# Tuning a minibinder against a Uma2 family endonuclease

The target was a Uma2 family endonuclease from Armatimonas, or possibly one domain of it: MSSVEEAIRLGEASGVRLEVAGGITTWEAFPSVRHQRAVDRIRASIQPAATPITDCGCVHYADIYIQFPDGSLKRPDIAIFCGEPEEQTTAVTMLPEAVIEIVSPDYEGKDLSVGVPFFLRQGIKDVIVFDPATGEVRHFRPSHSEQRYTSPQSIALTCGCTVTV

The starting design was a 75-residue minibinder: GKYKYIKVTITYILKEDENDKERILEFYYFAGNGVTEKQLEKTRKMAERFVKTMRKELALKSVSSKMEVVELEVQ

Backbone model:
Amino acid sequence: MSSVEEAIRLGEASGVRLEVAGGITTWEAFPSVRHQRAVDRIRASIQPAATPITDCGCVHYADIYIQFPDGSLKRPDIAIFCGEPEEQTTAVTMLPEAVIEIVSPDYEGKDLSVGVPFFLRQGIKDVIVFDPATGEVRHFRPSHSEQRYTSPQSIALTCGCTVTV
Amino acid sequence: GKYKYIKVTITYILKEDENDKERILEFYYFAGNGVTEKQLEKTRKMAERFVKTMRKELALKSVSSKMEVVELEVQ
Repeated sequence: MSSVEEAIRLGEASGVRLEVAGGITTWEAFPSVRHQRAVDRIRASIQPAATPITDCGCVHYADIYIQFPDGSLKRPDIAIFCGEPEEQTTAVTMLPEAVIEIVSPDYEGKDLSVGVPFFLRQGIKDVIVFDPATGEVRHFRPSHSEQRYTSPQSIALTCGCTVTV
Repeated sequence: GKYKYIKVTITYILKEDENDKERILEFYYFAGNGVTEKQLEKTRKMAERFVKTMRKELALKSVSSKMEVVELEVQ
């Protein structure tokens, strides 16, 4: 078993989430019920746009490991794909079309300072950061200025899906 | 930009290693522009749980951990 797989197993057993990027392994505690409630609400809203421009299946999962082309291992709160990703024991290698991160207390700067730049560099077309404490929604796309909203907000994703954050 | 992290270094030896080979795990907790006591306490608790899990799941001869604040350039 790889050392990464061993570390993931130990993290899960100890209540410690692990991610790997830029050659470092980071950790944080498992999310609260409040966080998970927001994840469930947002995921339930994901659907193809009423007038679809693309043939996207709008497949979505919460909190799965994704291995990116640069070898980084991340678990976004919500990942959206156009087709069903391959079933793997450790991580999905299909690149998501969109990622939604839900801000946790004590980690408020991580998503904006580190996470968003990372996902955009990997080619993710839509990155959304939602703060359930303030209701603030921030939407990032390559070569576009950041858009800001107050939840609830319906957002049309580049892949042809809509989501209400 | 430069951000502060709380770095946890876990040093351990497996019973199966004939040469008492020291093995190292390094984990980082993002702190941002400054480190709070709450972040230090949370990181200490996470490190304690991880070490406890290691003792349960691995056949260890020894294990120890240390924490330090570091600053890393992030792109």

The site centred on a target strand running from Ile24 to Ala29, which paired with the binder's second strand. Around it lay a target helix bearing Leu10 and Ser14, and a loop and helix spanning Asp106 to Val114.

All structures and binding outcomes here were computed, and none was checked by experiment. Each mutant was made from, and compared with, the best design up to that point, called the parent sequence.

## 1. p.Glu57Met

Glu57, on the binder's helix, formed a salt bridge with target Arg9 and rested against target Leu10. Judged against the parent sequence, the p.Glu57Met mutant's predicted hold was neither firmer nor looser, so it was not kept. Methionine retained only the Leu10 contact, but binder Met54 now reached Leu10 too, perhaps offsetting the lost bridge.

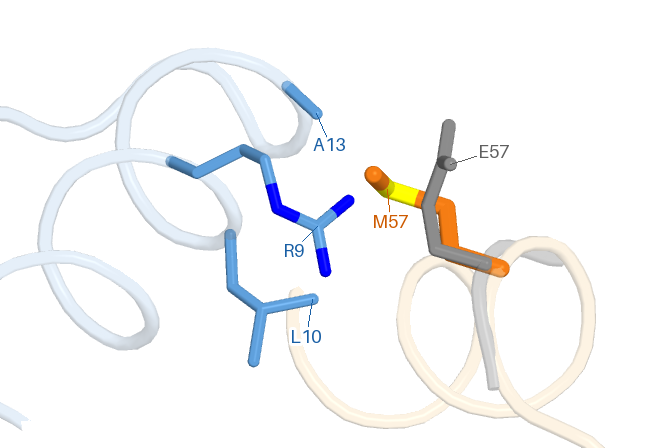
The p.Glu57Met replacement, with the old side chain gray, the new one orange, and target Arg9, Leu10 and Ala13 blue. Throughout, dashed lines are the polar contacts of just the one model drawn; the text goes by what most predictions agree on, which may be fewer bonds.

## 2. p.Tyr28Leu

Tyr28, on the binder's second strand, lay against target Ile24 and shared backbone hydrogen bonds with target Thr25 and Trp27. Swapped into the parent sequence, p.Tyr28Leu severely impaired modelled binding and was dropped. No reliable bound arrangement emerged. Leucine can make the same backbone bonds, which suggests that the tyrosine side chain itself mattered.

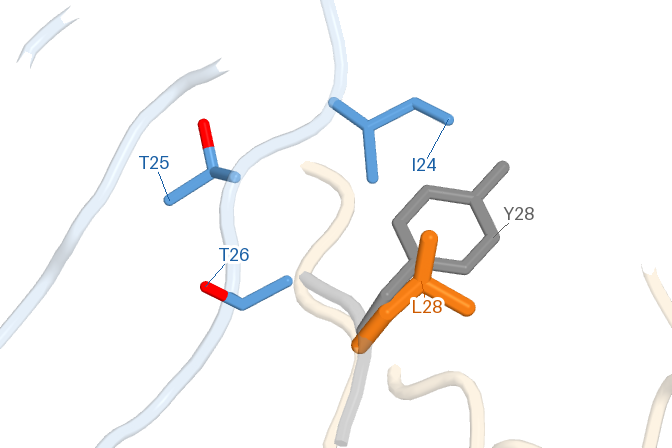
The p.Tyr28Leu replacement beside target Ile24, Thr25 and Thr26.

## 3. p.Tyr29Trp, p.Met46Glu, p.Thr53Tyr and p.Gln75Trp

This mutant combined p.Tyr29Trp in the second strand, p.Met46Glu and p.Thr53Tyr in the helix, and p.Gln75Trp at the tail. Tyr29 had touched target Trp27 and Tyr107; Met46, target Val16, Trp27 and Glu28; and Thr53, target Leu10, Ala13 and Ser14. Gln75 had grazed target Arg121.

The set was predicted to be strongly affinity-reducing and was discarded. The binder could not be placed with confidence. A charge at position 46, amid nonpolar neighbours, was a plausible cause, but no replacement was tested alone.

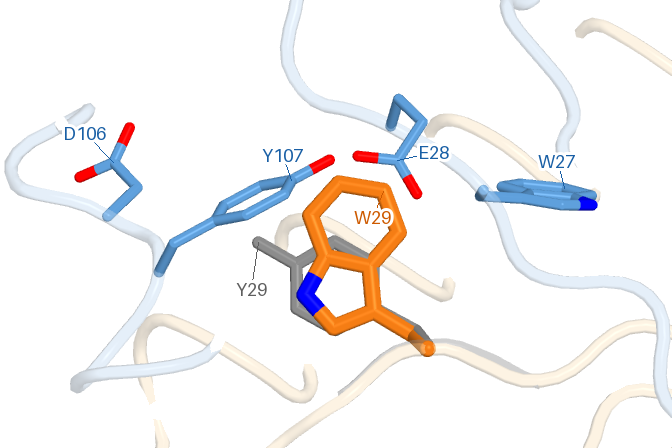
The p.Tyr29Trp replacement with target Trp27, Glu28, Asp106 and Tyr107.

## 4. p.Tyr28Thr

Threonine, common in strands, replaced binder Tyr28, which paired with the target strand and covered its Ile24. With p.Tyr28Thr, the design was expected to bind far less avidly, and tyrosine stayed. There was no convincing complex, so a preference for strands apparently could not compensate for losing the large ring.

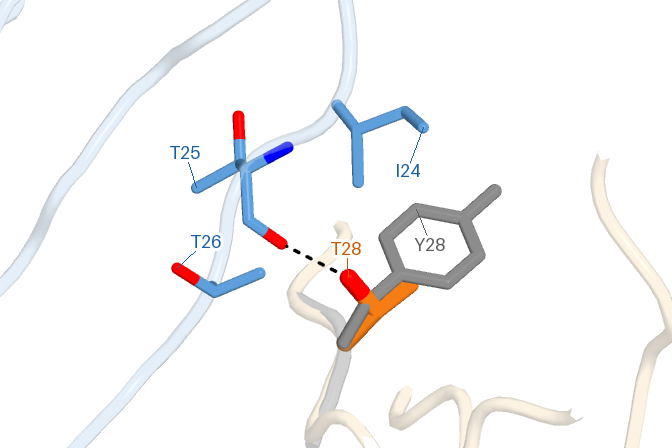
The p.Tyr28Thr replacement beside target Ile24, Thr25 and Thr26.

## 5. p.Phe27Lys

Phe27, also on the binder's second strand, nestled against target Leu18, Thr25 and Trp27. The p.Phe27Lys mutant's computed grip was much looser than that of the parent sequence, and it was rejected. The binder found no dependable position, probably because this largely nonpolar patch offered little to stabilize a charge.

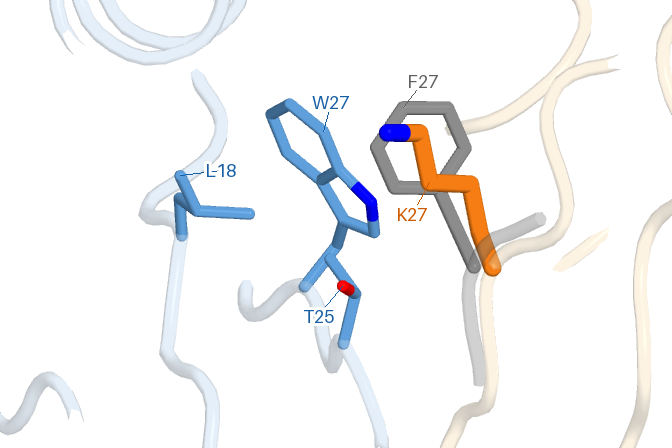
The p.Phe27Lys replacement with target Leu18, Thr25 and Trp27.

## 6. p.Phe50Asn

From the binder's helix, Phe50 pressed against target Leu10, Gly11 and Trp27. Introducing p.Phe50Asn sharply weakened predicted binding, so the parent sequence stood. How the mutant would dock was uncertain. Small, polar asparagine likely could not fill the space that a ring occupied between the target's helix and strand.

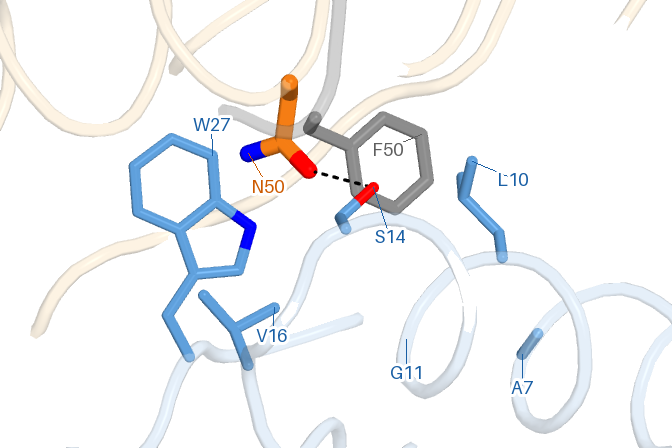
The p.Phe50Asn replacement among target Ala7, Leu10, Gly11, Ser14, Val16 and Trp27.

## 7. p.Glu57His

Histidine took the place of binder Glu57, the partner of target Arg9 and Leu10. The prediction classed p.Glu57His as affinity-neutral, leaving the parent sequence unchanged. Histidine touched Leu10 without bridging to Arg9, suggesting that the salt bridge contributed little overall.

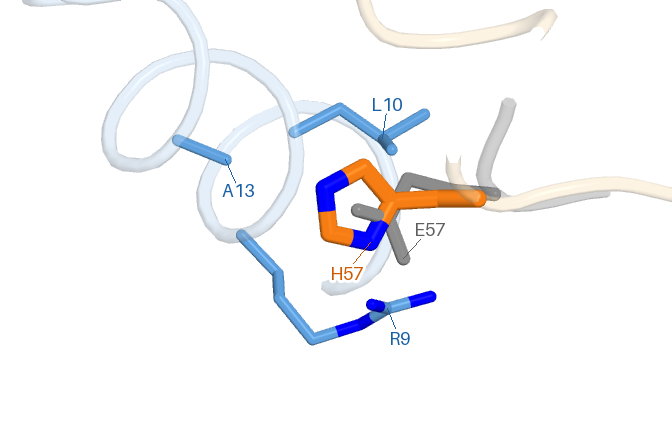
The p.Glu57His replacement near target Arg9, Leu10 and Ala13.

## 8. p.Glu57Leu

The same binder glutamate, beside target Arg9 and Leu10, next became leucine. With p.Glu57Leu, the design was expected to bind much as before, and it was not retained. Again only the Leu10 contact remained, and extra hydrophobicity here seemed to bring no net benefit.

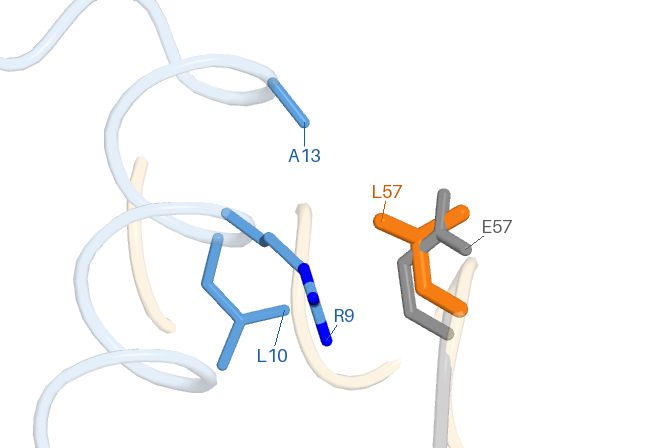
The p.Glu57Leu replacement near target Arg9, Leu10 and Ala13.

## 9. p.Lys42Arg

Lys42, on the binder's helix, made a salt bridge to Asp106 in the target's loop. The p.Lys42Arg mutant's modelled hold roughly matched that of the parent sequence, so lysine stayed. Arginine preserved the bridge and added packing against Asp106, but either positive side chain appeared sufficient.

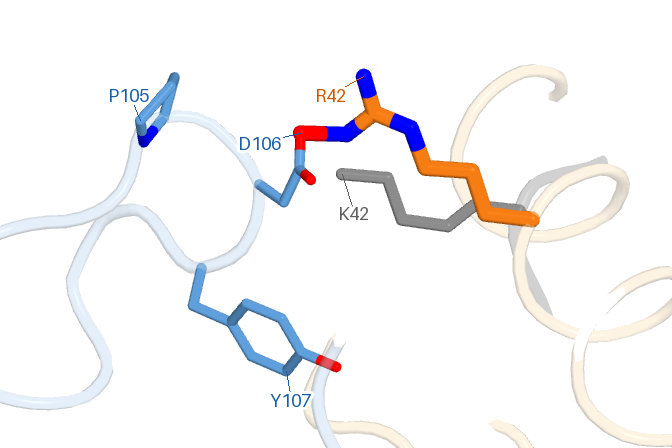
The p.Lys42Arg replacement with target Pro105, Asp106 and Tyr107.

## 10. p.Phe50Tyr, p.Thr53Val, p.Glu57His and p.Gln75Asn

The helix replacements p.Phe50Tyr, p.Thr53Val and p.Glu57His arrived with the terminal p.Gln75Asn. The old helix residues had lain along target Arg9 to Ser14, with Phe50 also meeting target Trp27, while Gln75 had only brushed target Arg121. Together, the replacements boosted predicted binding, and this mutant became the parent sequence.

Tyr50 kept the ring's contacts and added a hydrogen bond to the backbone of target Ala7. Val53 still met target Leu10, Ala13 and Ser14, His57 kept Leu10 but lost the salt bridge, and Asn75 made a backbone hydrogen bond to Arg121. The new bonds may have helped, though no single replacement could be credited.

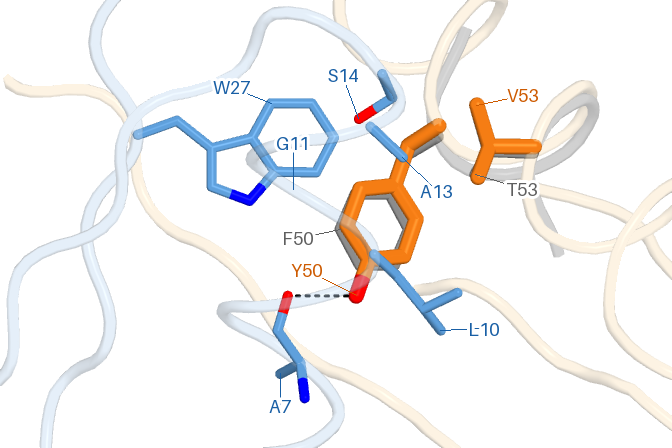
The p.Phe50Tyr and p.Thr53Val replacements with target Ala7, Leu10, Gly11, Ala13, Ser14 and Trp27.

## 11. p.Phe30Lys

Phe30, on the binder's second strand, sat against target Gly109, Lys110 and Val114. The p.Phe30Lys replacement was computed to be heavily affinity-reducing and was abandoned. No trustworthy complex resulted. Lysine probably sacrificed nonpolar packing while bringing a like charge near Lys110.

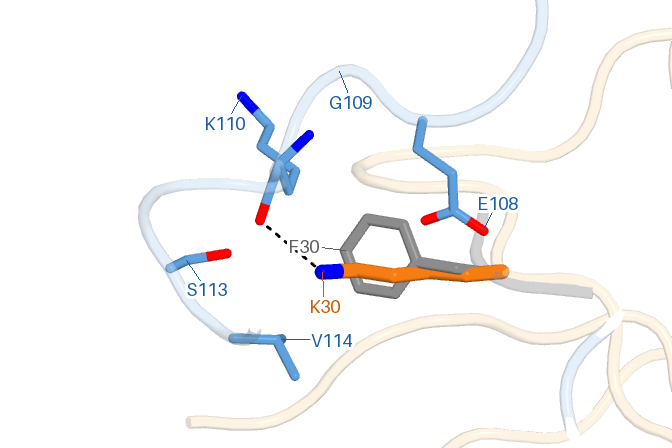
The p.Phe30Lys replacement among target Glu108, Gly109, Lys110, Ser113 and Val114.

## 12. p.Asp20Gly

Asp20 lay in a binder loop and had no lasting contact with the target. With p.Asp20Gly, the design was predicted to bind about as avidly as before, and aspartate remained. Glycine made no consistent contact either, which likely explained the indifference.

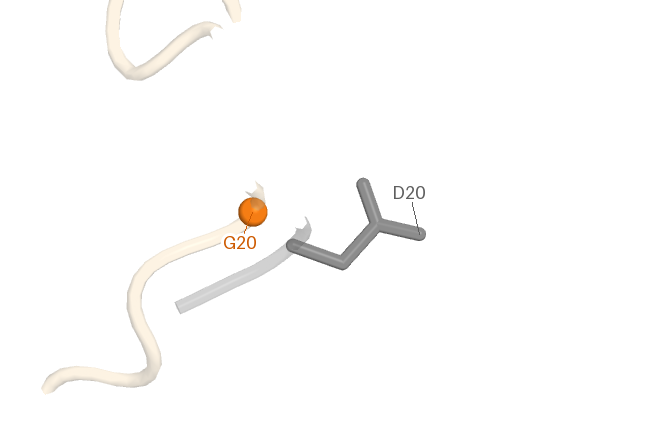
The p.Asp20Gly replacement, with no target residue near enough to draw.

## 13. p.Val53Ala

Binder Val53 covered Leu10, Ala13 and Ser14 on the target's helix. Relative to the parent sequence, the p.Val53Ala mutant's computed hold was essentially unchanged, so valine stayed. Alanine only skimmed those residues, while binder Arg49 gained a hydrogen bond to the backbone of target Gly15, possibly compensating.

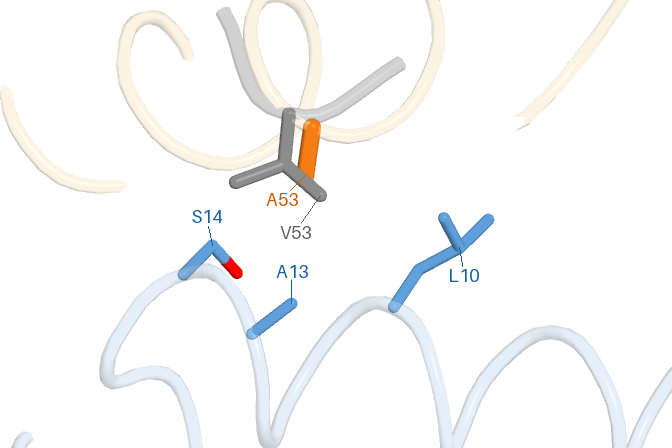
The p.Val53Ala replacement facing target Leu10, Ala13 and Ser14.

## 14. p.Phe27Thr

Binder Phe27 still occupied the patch formed by target Leu18, Thr25 and Trp27. Placed in the parent sequence, p.Phe27Thr impaired modelled binding and was not carried forward. Threonine reached Thr25 and Trp27 but missed Leu18, and binder Tyr50 lost its hydrogen bond to target Ala7. The side chain was probably too short and polar.

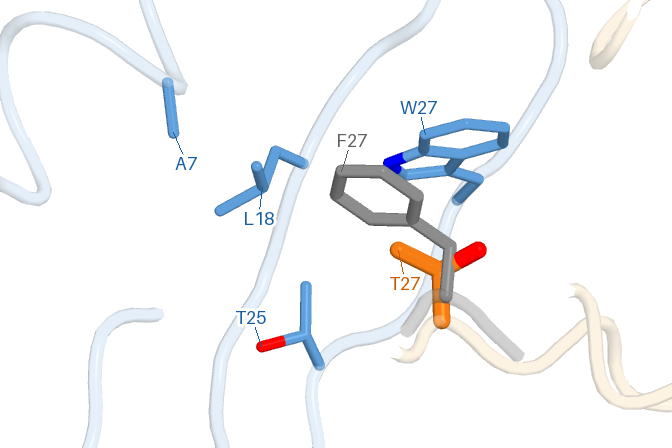
The p.Phe27Thr replacement with target Ala7, Leu18, Thr25 and Trp27.

## 15. p.Lys38Arg

Lys38, early in the binder's helix, formed a salt bridge with target Asp106. The prediction marked p.Lys38Arg as strongly affinity-enhancing, and it joined the parent sequence. Arginine kept the bridge and also pressed against Asp106, while binder Gln39 gained a hydrogen bond to that residue's backbone. Arginine's broad, flat charged group may have seated the helix better against the loop.

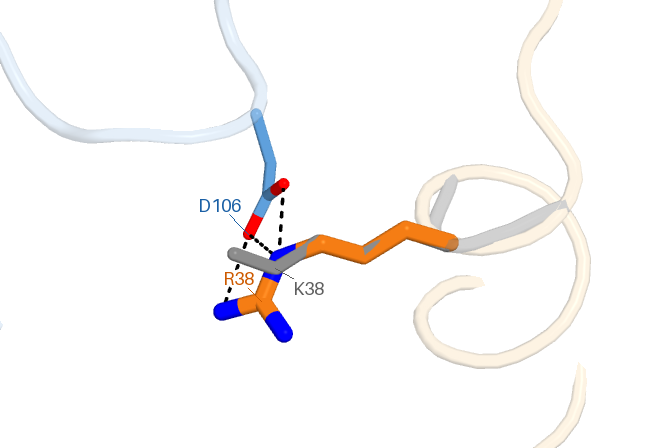
The p.Lys38Arg replacement beside target Asp106.

## 16. p.Phe27Leu

Leucine replaced binder Phe27, whose ring contacted target Leu18, Thr25 and Trp27. With p.Phe27Leu, the design was expected to bind more avidly, and the replacement was kept.

Leucine preserved those contacts. Elsewhere, binder Tyr50 gained packing against target Val16, while binder Met46 and Ala47 lost touch with target Ala29 and Trp27, respectively. A smaller hydrophobic side chain may have let the surfaces settle together, although these mixed changes did not fully explain the gain.

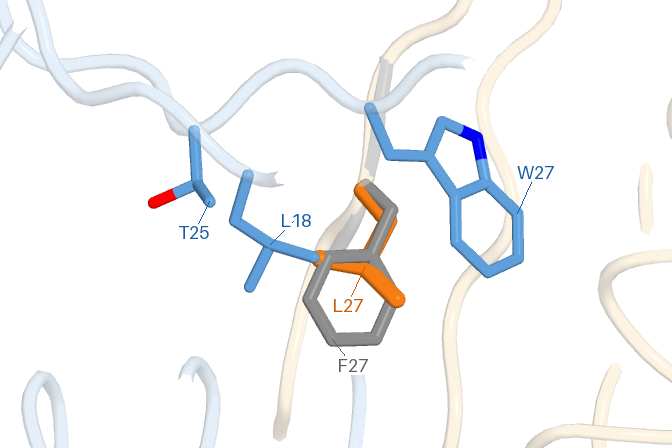
The p.Phe27Leu replacement with target Leu18, Thr25 and Trp27.

## The resulting design

The best design overall was mutant 16: GKYKYIKVTITYILKEDENDKERILELYYFAGNGVTERQLEKTRKMAERYVKVMRKHLALKSVSSKMEVVELEVN

It carried p.Phe27Leu, p.Lys38Arg, p.Phe50Tyr, p.Thr53Val, p.Glu57His and p.Gln75Asn. Its interface was modelled with confidence, and its predicted binding was far better than the starting design's.

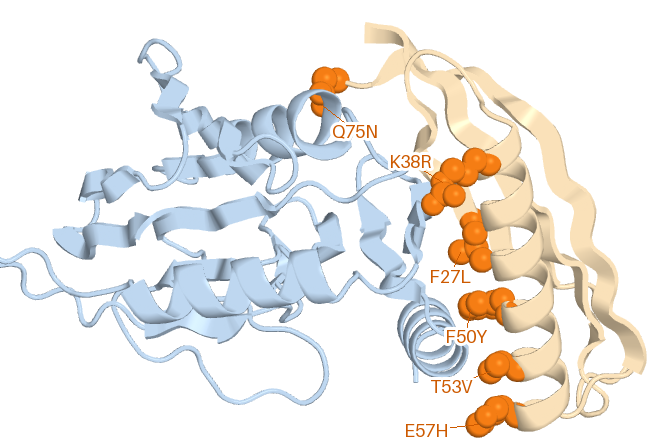
The whole final complex, with the target pale blue, the binder pale orange and side chains that differ from the start as orange spheres.

## What this target wants from a binder

The predictions favored a binder strand paired with target Thr25 and Trp27 and lined with sizeable, mostly nonpolar side chains. Binder position 27 suited a hydrophobic residue that reached target Leu18, with leucine ahead of phenylalanine. Tyrosine was preferred at 28, over target Ile24, and phenylalanine at 30, beside target Val114.

On the binder's helix, they favored an aromatic ring at 50, between target Leu10 and Trp27, and positive charges facing target Asp106: arginine at 38, and either lysine or arginine at 42. Binder positions 53 and 57 were more forgiving, as was loop position 20.

The binder replacements to avoid, according to the predictions, were lysine at 27 or 30, threonine at 27, leucine or threonine at 28, and asparagine at 50. Each traded a well-packed ring for a side chain that was probably too small or too polar for its place.